User: I have a nanobody designed against arsenate reductase from Rhodobacterales.

Target: MVIYGLSTCSECRKAQKALEAEGRDVSFRDIRAEPLSEAELAEFITEFGDRLVDRSTNDYRALSAWQKASEVDAQIAAQPKVMARPVVRDGDRLYLGWDAAVQAALSDAPTR

Starting binder: DVQLVESGGGLVQPGGSLRLSCAASGFTISTNSMGWFRQAPGKEREFIGAILEGYERAFYAISEKGRFTISRDNSKNTLYLQMNSLRPEDTAVYYCAKIKWDPGSGGMYPDYWGQGTLVTVSS

The predicted pose of the binder on its target:
């Protein structure tokens, strides 16, 4: 499975540590160092739409007026830090964030 | 030296089409981020769209979706803007820009501009 995020992101590190503690084989993709490919960006936009940009952050507020006027995919391509994170890939499934619902979906199945 | 020369502007009737050209020299367009902007009288310069380094497709301003298409001809080192269904509100000076784009540092800045080409949409 793959976690897409920033190496400096606490939620991304929490997700990685939790999944590794469950015995999952986790790869980490730092999207500043290795930006999303055109195919990856299109896939994430298809799955999450406008949710893929976190407009509540200082990184978003720091975008120029013309960057904010561009489409979501253009904003993330221009500034990876505005992508909502983590994005977790498990096989064919994608998850956004690290809330209780995402954690439950990715954890081992309950007994019985 | 970096130079950008826009051409193809002129008078066109509402509902018409126009293709603008941006001839680049001093750098290779295929390995750089390039964009189109416009400025109407009394307004701020506004983003139309861009082709970013590493991407095949263009990215557009939300407001311009569907009417404008950006393309390039790498053999002529030229960027194009195809404008369809033109309206009087599209009257502006249209600028080509070389964009400094660095996703690692999080910046995207037009750092070189052409002189612009005037498009007038009027009946």
């Amino acid at each position: 499975m793959v976690i897409y995020g920033l190496s400096t992101c606490s939620e991304c590190r929490k997700a990685q540590k939790a999944l590794e503690a469950e015995g999952r084989d986790v790869s980490f993709r730092d999207i500043r160092a290795e930006p999303l490919s055109e195919a990856e960006l299109a896939e994430f936009i298809t799955e999450f739409g406008d949710r893929l940009v976190d407009r509540s952050t200082n990184d978003y507020r720091a975008l120029s007026a013309w960057q904010k006027a561009s489409e979501v995919d253009a904003q993330i391509a221009a500034q990876p830090k505005v992508m909502a994170r983590p994005v977790v890939r498990d096989g064919d499934r994608l998850y956004l964030g690290w809330d209780a619902a995402v954690q439950a979906a990715l954890s081992d199945a309950p007994t019985r | 030296d970096v130079q950008l020369v826009e051409s193809g502007g002129g008078l066109v009737q509402p509902g018409g089409s126009l293709r603008l050209s941006c001839a680049a020299s001093g750098f290779t367009i295929s390995t750089n981020s390039m964009g189109w902007f416009r400025q109407a009288p009394g307004k701020e310069r506004e983003f139309i769209g861009a082709i970013l380094e590493g991407y095949e497709r263009a990215f557009y301003a939300i407001s311009e979706k569907g009417r404008f298409t950006i393309s390039r001809d790498n053999s002529k080192n030229t960027l194009y803007l195809q404008m369809n269904s033109l309206r009087p509100e599209d009257t502006a000076v249209y600028y080509c820009a070389k964009i400094k784009w660095d996703p690692g540092s999080g910046g995207m800045y037009p750092d070189y501009w052409g002189q612009g080409t005037l498009v007038t949409v009027s009946s």

How does it sit on the target?

Model: Every structure and outcome here reflects a prediction model's reading of the interface, not an experiment. Numbering is sequential along each chain, with no antibody scheme.

The binder covers a patch of helices and loops. Its framework residues F37 and F47 lie against target W66, while its Y60 and I62 make backbone hydrogen bonds with target E71 and A69. In CDR2, L52, Y55 and F59 gather around target A77, and R57 forms a salt bridge with target D73. In CDR3, W101 and M108 meet target A78. Each round is compared with the best design so far, called the template.

User: What does Y55S/P103E do to the binder?

Model: It is predicted to diminish binding sharply. In the template, Y55 hydrogen-bonds to the backbone of target L36 and rests on target E38, L41 and A77, while P103 meets target P35 and P80. Serine probably cannot span tyrosine's footprint, but the variant cannot be placed reliably, and either mutation could be responsible.

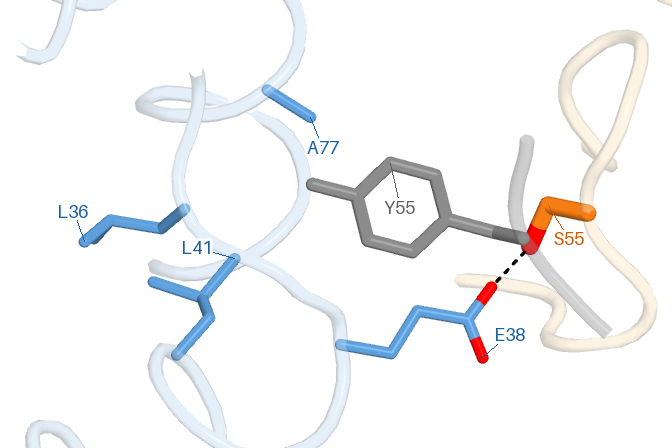
Y55S near target L36, E38, L41 and A77, with the old side chain gray, the new one orange and target residues blue. Each close-up shows one of several predicted models, with close polar atoms joined by dashes; only those that persist from model to model count as bonds in the text.

User: And G107N, in CDR3?

Model: The score is about level, so the template stays. Glycine grazes target A78, and asparagine only brushes target A62, L63, S64 and Q67. Binder Y55 and W101 lose their hydrogen bonds to the target backbone, at no evident net cost.

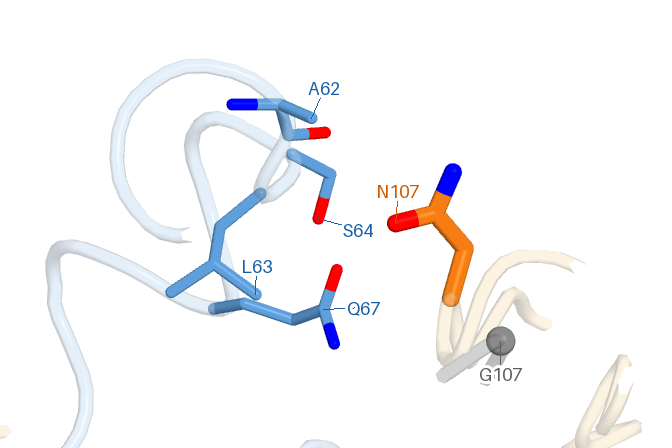
G107N with target A62, L63, S64 and Q67.

User: What about D102F/P103I?

Model: That pair is inferior by the score. Binder D102 has no stable contact, and replacing P103 removes the ring lying against target P35 and P80. The loop may change shape, but without a dependable pose the cause remains open.

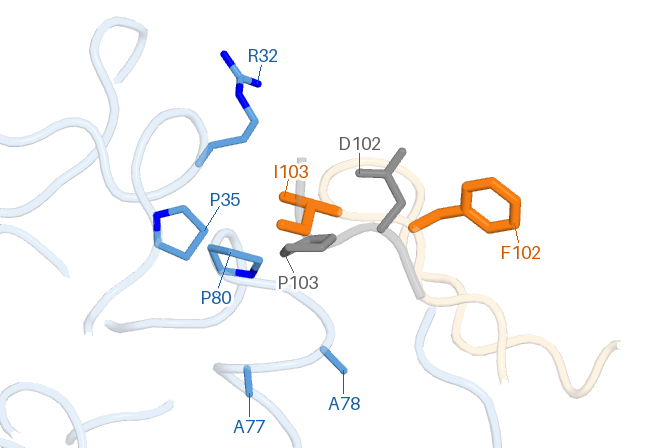
D102F/P103I with target R32, P35, A77, A78 and P80.

User: How does Y55D/S105P fare?

Model: It is predicted to diminish binding, and its placement is uncertain. Binder S105 only skims target Q79, though proline could constrain CDR3. Aspartate removes the ring of binder Y55 and may put negative charge near target E38. Both rounds replacing this tyrosine suggest it matters, although neither isolates it.

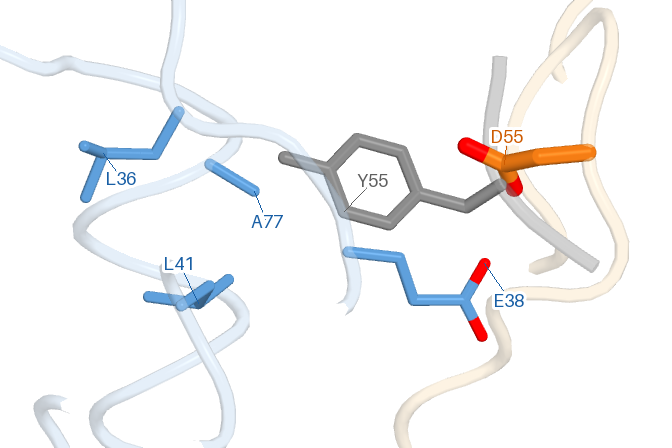
Y55D, laid onto the earlier design's pose, with target L36, E38, L41 and A77.

User: What happens with G104E?

Model: Predicted binding hardly changes. This CDR3 position trades a faint contact with target R32 for one with target K81, forming no salt bridge. Elsewhere some packing shifts, and binder E56 approaches the like-charged target E38.

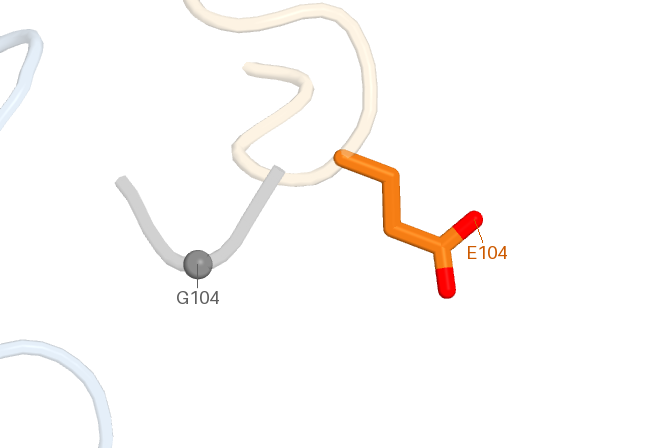
G104E, with the old binder laid onto the new pose and no target residue close enough to draw.

User: And P103L alone?

Model: It roughly ties with the template. Leucine gives up target P35 and P80, leans on target R32 and makes a backbone hydrogen bond to target K81. Proline therefore seems dispensable here, perhaps because the new contacts offset the old.

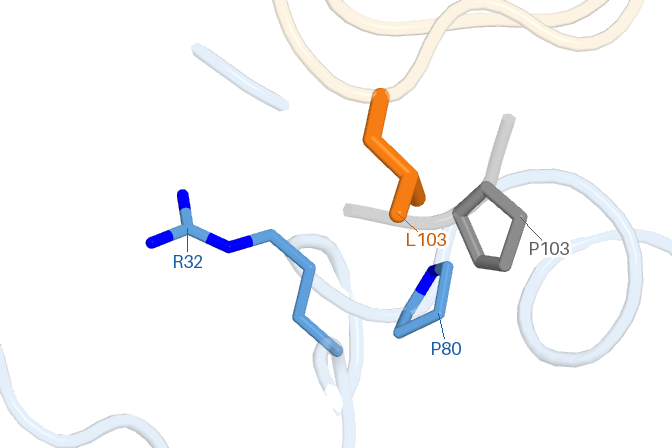
P103L with target R32 and P80, the old binder laid onto the new pose.

User: What does R57I/I99R give?

Model: Much the same score, so the starting design remains the template. Isoleucine keeps contact with target E38 but loses the salt bridge to target D73, which suggests that bridge is not essential. Binder position 99, in CDR3, has no lasting contact before or after.

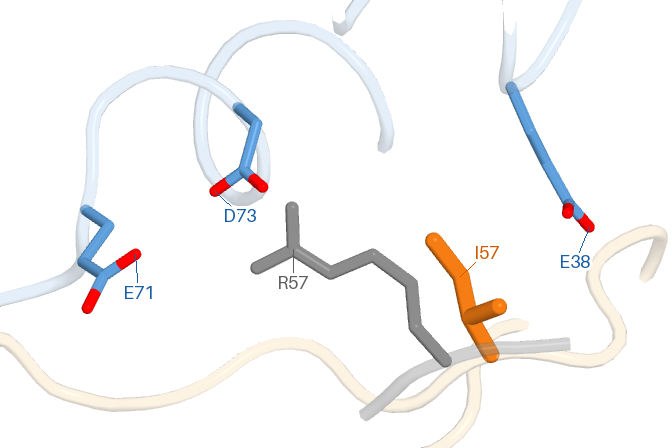
R57I with target E38, E71 and D73.

User: How about L52Y/R57L?

Model: This pair is predicted to boost binding and becomes the template. Where binder L52 reaches only target A77, tyrosine covers target A74, A77 and A78. Small alanines leave a shallow helical surface that plausibly suits a ring. Binder L57 loses the salt bridge but stays against target E38 and adds a backbone hydrogen bond to it. Binder Y55 and W101 shed some contacts, and neither mutation can take sole credit for the gain.

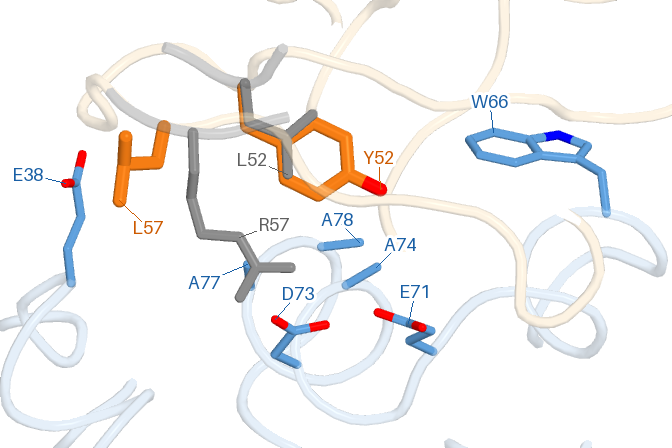
L52Y/R57L with target E38, W66, E71, D73, A74, A77 and A78.

User: What does W101R do?

Model: It is superior by the score and is carried forward. In this template, tryptophan rests on target A78 and hydrogen-bonds to its backbone. Arginine keeps the bond without the packing. A flexible donor may suit the exposed carbonyls at a helix end, though the contacts alone do not explain the gain.

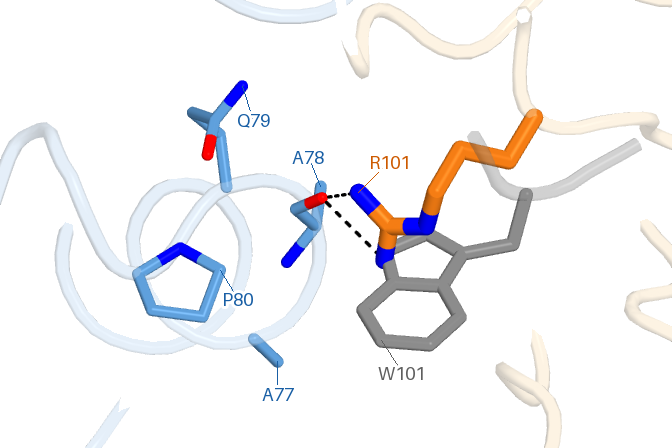
W101R with target A77, A78, Q79 and P80.

User: And Y52D/G106F?

Model: By the score it is far inferior, with no trustworthy pose. Aspartate would put a charge where the tyrosine ring covers the target's alanines. Phenylalanine adds bulk where binder G106 just skirts target A78 and Q79. Either could disrupt the fit.

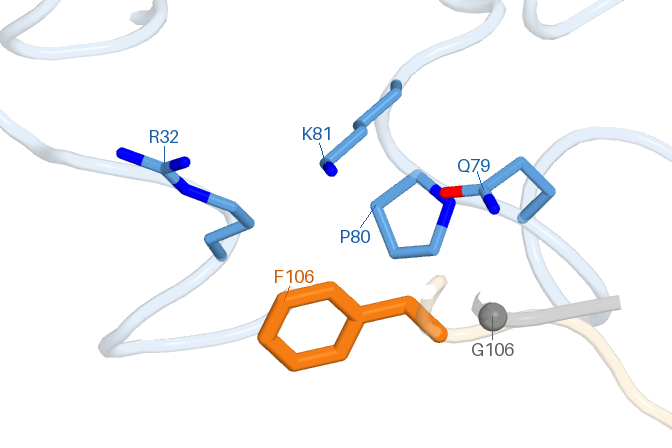
G106F with target R32, Q79, P80 and K81.

User: What comes of M108H?

Model: It is predicted to diminish binding. Histidine keeps methionine's packing against target A78 and adds hydrogen bonds with target Q67, A77 and A78. However, binder Y52 loses target A74, and binder R101 loses its bond to target A78. The new bonds may not repay the disturbance to these neighbours.

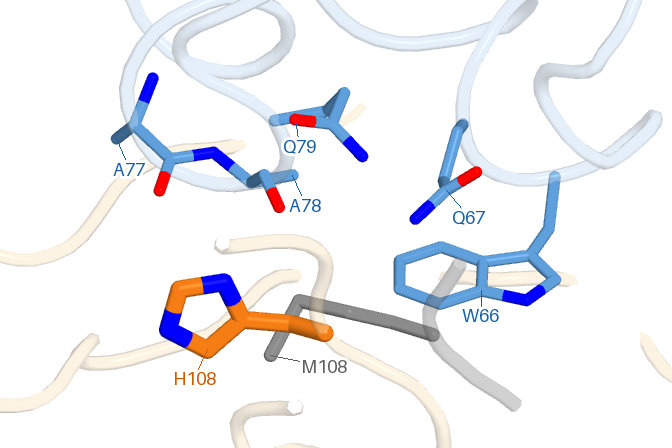
M108H with target W66, Q67, A77, A78 and Q79.

User: What about G107N on the current template?

Model: Here it is predicted to boost binding, and it is kept. Glycine only grazes target Q79, whereas asparagine hydrogen-bonds to it and to the backbone of target A62. The same mutation is neutral in the starting design, so the intervening changes may position the loop to use an amide.

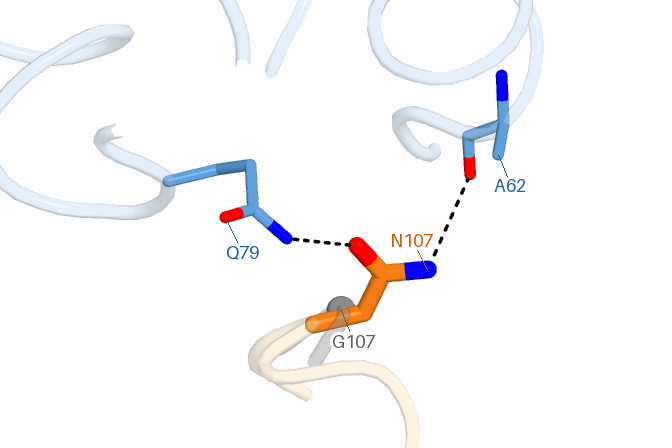
G107N with target A62 and Q79.

User: How does I99L compare?

Model: It is inferior by the score. Both isomers touch target W66 only lightly, but with leucine, binder P110 loses its packing on that tryptophan. The cost may thus be indirect, through the shape of CDR3.

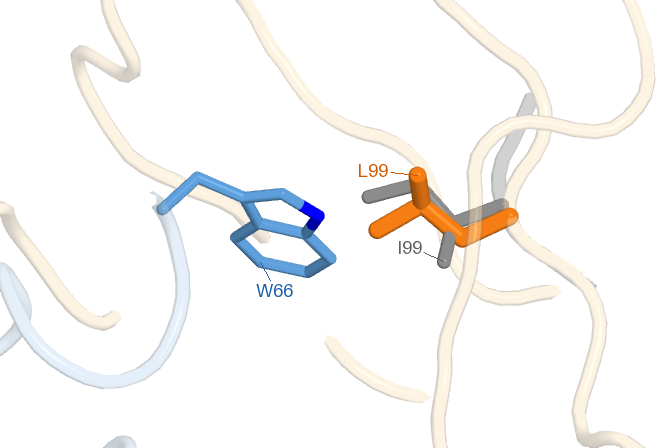
I99L with target W66.

User: What does Y52N do?

Model: This mutation is predicted to diminish binding greatly. Tyrosine's cover of target A74, A77 and A78 shrinks to a glancing contact with A77. The pose shifts, with binder Y55 losing target A77 and binder F59 losing target L41 and D73. As a single mutation, it suggests that nonpolar bulk at position 52 steadies the surrounding CDR2 contacts.

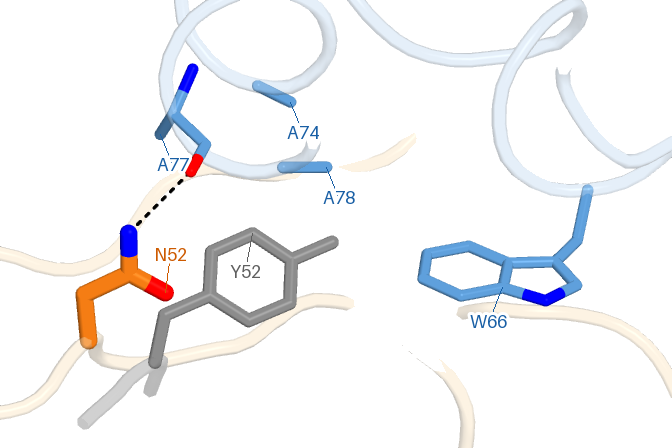
Y52N with target W66, A74, A77 and A78.

User: And Y109V?

Model: The score barely moves, and the template keeps tyrosine. This CDR3 residue only brushes target W66, so little seems lost when valine makes no regular contact.

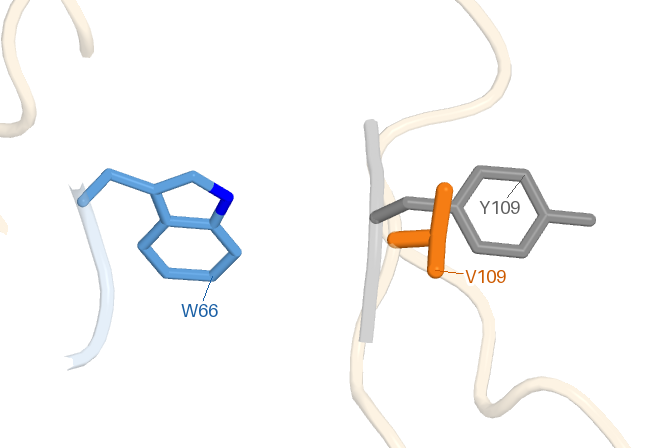
Y109V with target W66.

User: What happens with I99T?

Model: Threonine is inferior by the score. Isoleucine's faint contact with target W66 disappears, which hardly explains the result. The position may support the loop, though arginine is tolerated alongside R57I in the starting design, so any preference could depend on context.

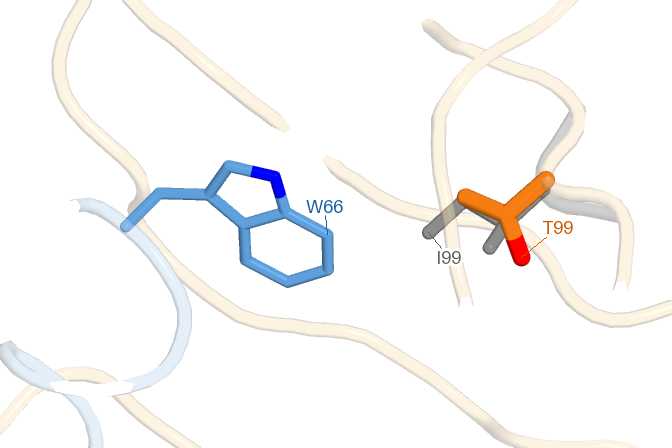
I99T with target W66.

User: How does Y52F/P110I fare?

Model: It is superior by the score and becomes the template. Phenylalanine retains target A74, A77 and A78 and also reaches target W66. In CDR3, isoleucine lies against that tryptophan, as proline does. Dropping the hydroxyl may let the ring settle into a nonpolar cluster, but the two mutations' effects cannot be separated.

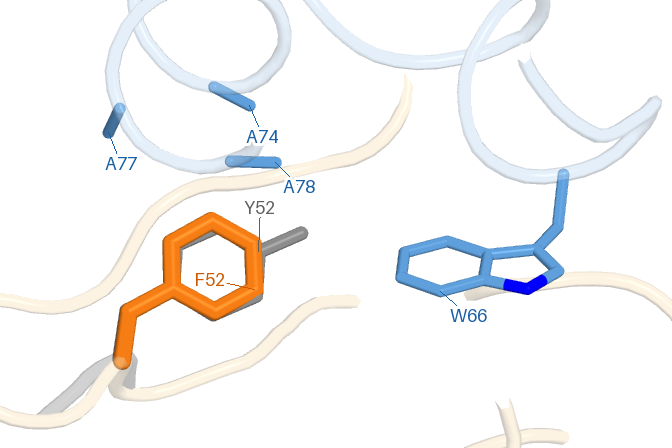
Y52F with target W66, A74, A77 and A78.

User: What about R101F?

Model: It is predicted to diminish binding. Arginine hydrogen-bonds to the backbone of target A77 and A78, whereas phenylalanine finds no stable contact. Binder N107 also switches from target Q79 to Q67, and binder M108 leaves target W66. Both arginine and tryptophan have side-chain donors, and phenylalanine's lack of one probably matters.

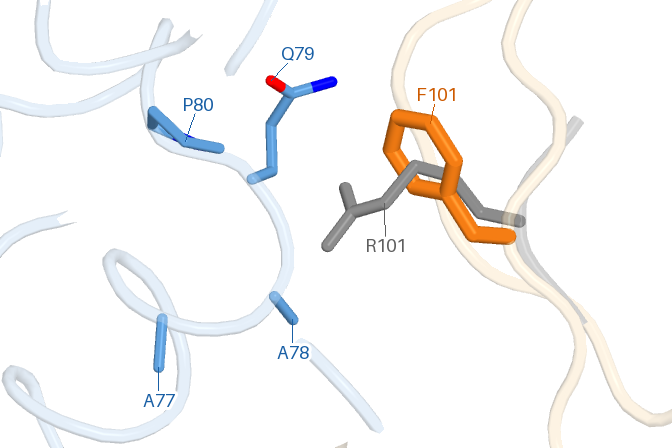
R101F with target A77, A78, Q79 and P80.

User: And G104E on this template?

Model: Predicted binding is again about unchanged, so glycine stays. Glycine skims target K81, and glutamate only skims target R32 and K81. Opposite charges seem to add little without a close pairing.

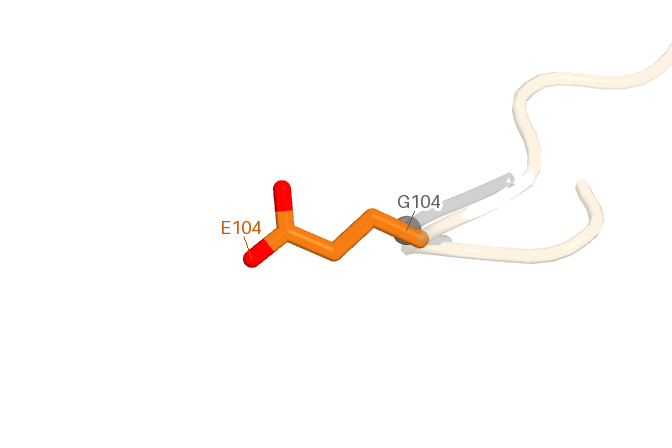
G104E, with no target residue close enough to draw.

User: Which variant ranks highest overall?

Model: The one carrying L52F/R57L/W101R/G107N/P110I. It is far superior to the start by the score, and its interface is predicted with confidence.

Its sequence: DVQLVESGGGLVQPGGSLRLSCAASGFTISTNSMGWFRQAPGKEREFIGAIFEGYELAFYAISEKGRFTISRDNSKNTLYLQMNSLRPEDTAVYYCAKIKRDPGSGNMYIDYWGQGTLVTVSS

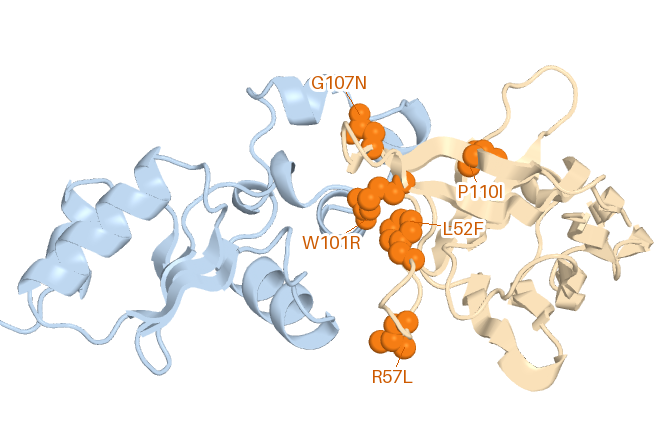
The whole final complex, with the target pale blue, the binder pale orange and side chains that differ from the start as orange spheres.

User: What does this target want from a binder?

Model: The predictions favor nonpolar cover over target W66, A74, A77 and A78. An aromatic ring at binder position 52 spans that patch, while binder F37, F47, I99, M108 and I110 surround the tryptophan. Binder Y55 and F59 extend the aromatic packing to target L41, and leucine serves at binder position 57 without a salt bridge.

Around this core they favor hydrogen bonds: arginine at binder position 101 for the backbone of target A77 and A78, and, in this setting, asparagine at binder position 107 for target Q79. The binder's backbone also holds target E38 through E56 and L57, and target E71 and A69 through Y60 and I62.

Binder positions 103, 104 and 109 tolerate the single mutations tried. The predictions disfavor small polar residues at binder position 52 and probably 55, phenylalanine in place of R101, histidine at 108, and leucine or threonine at 99.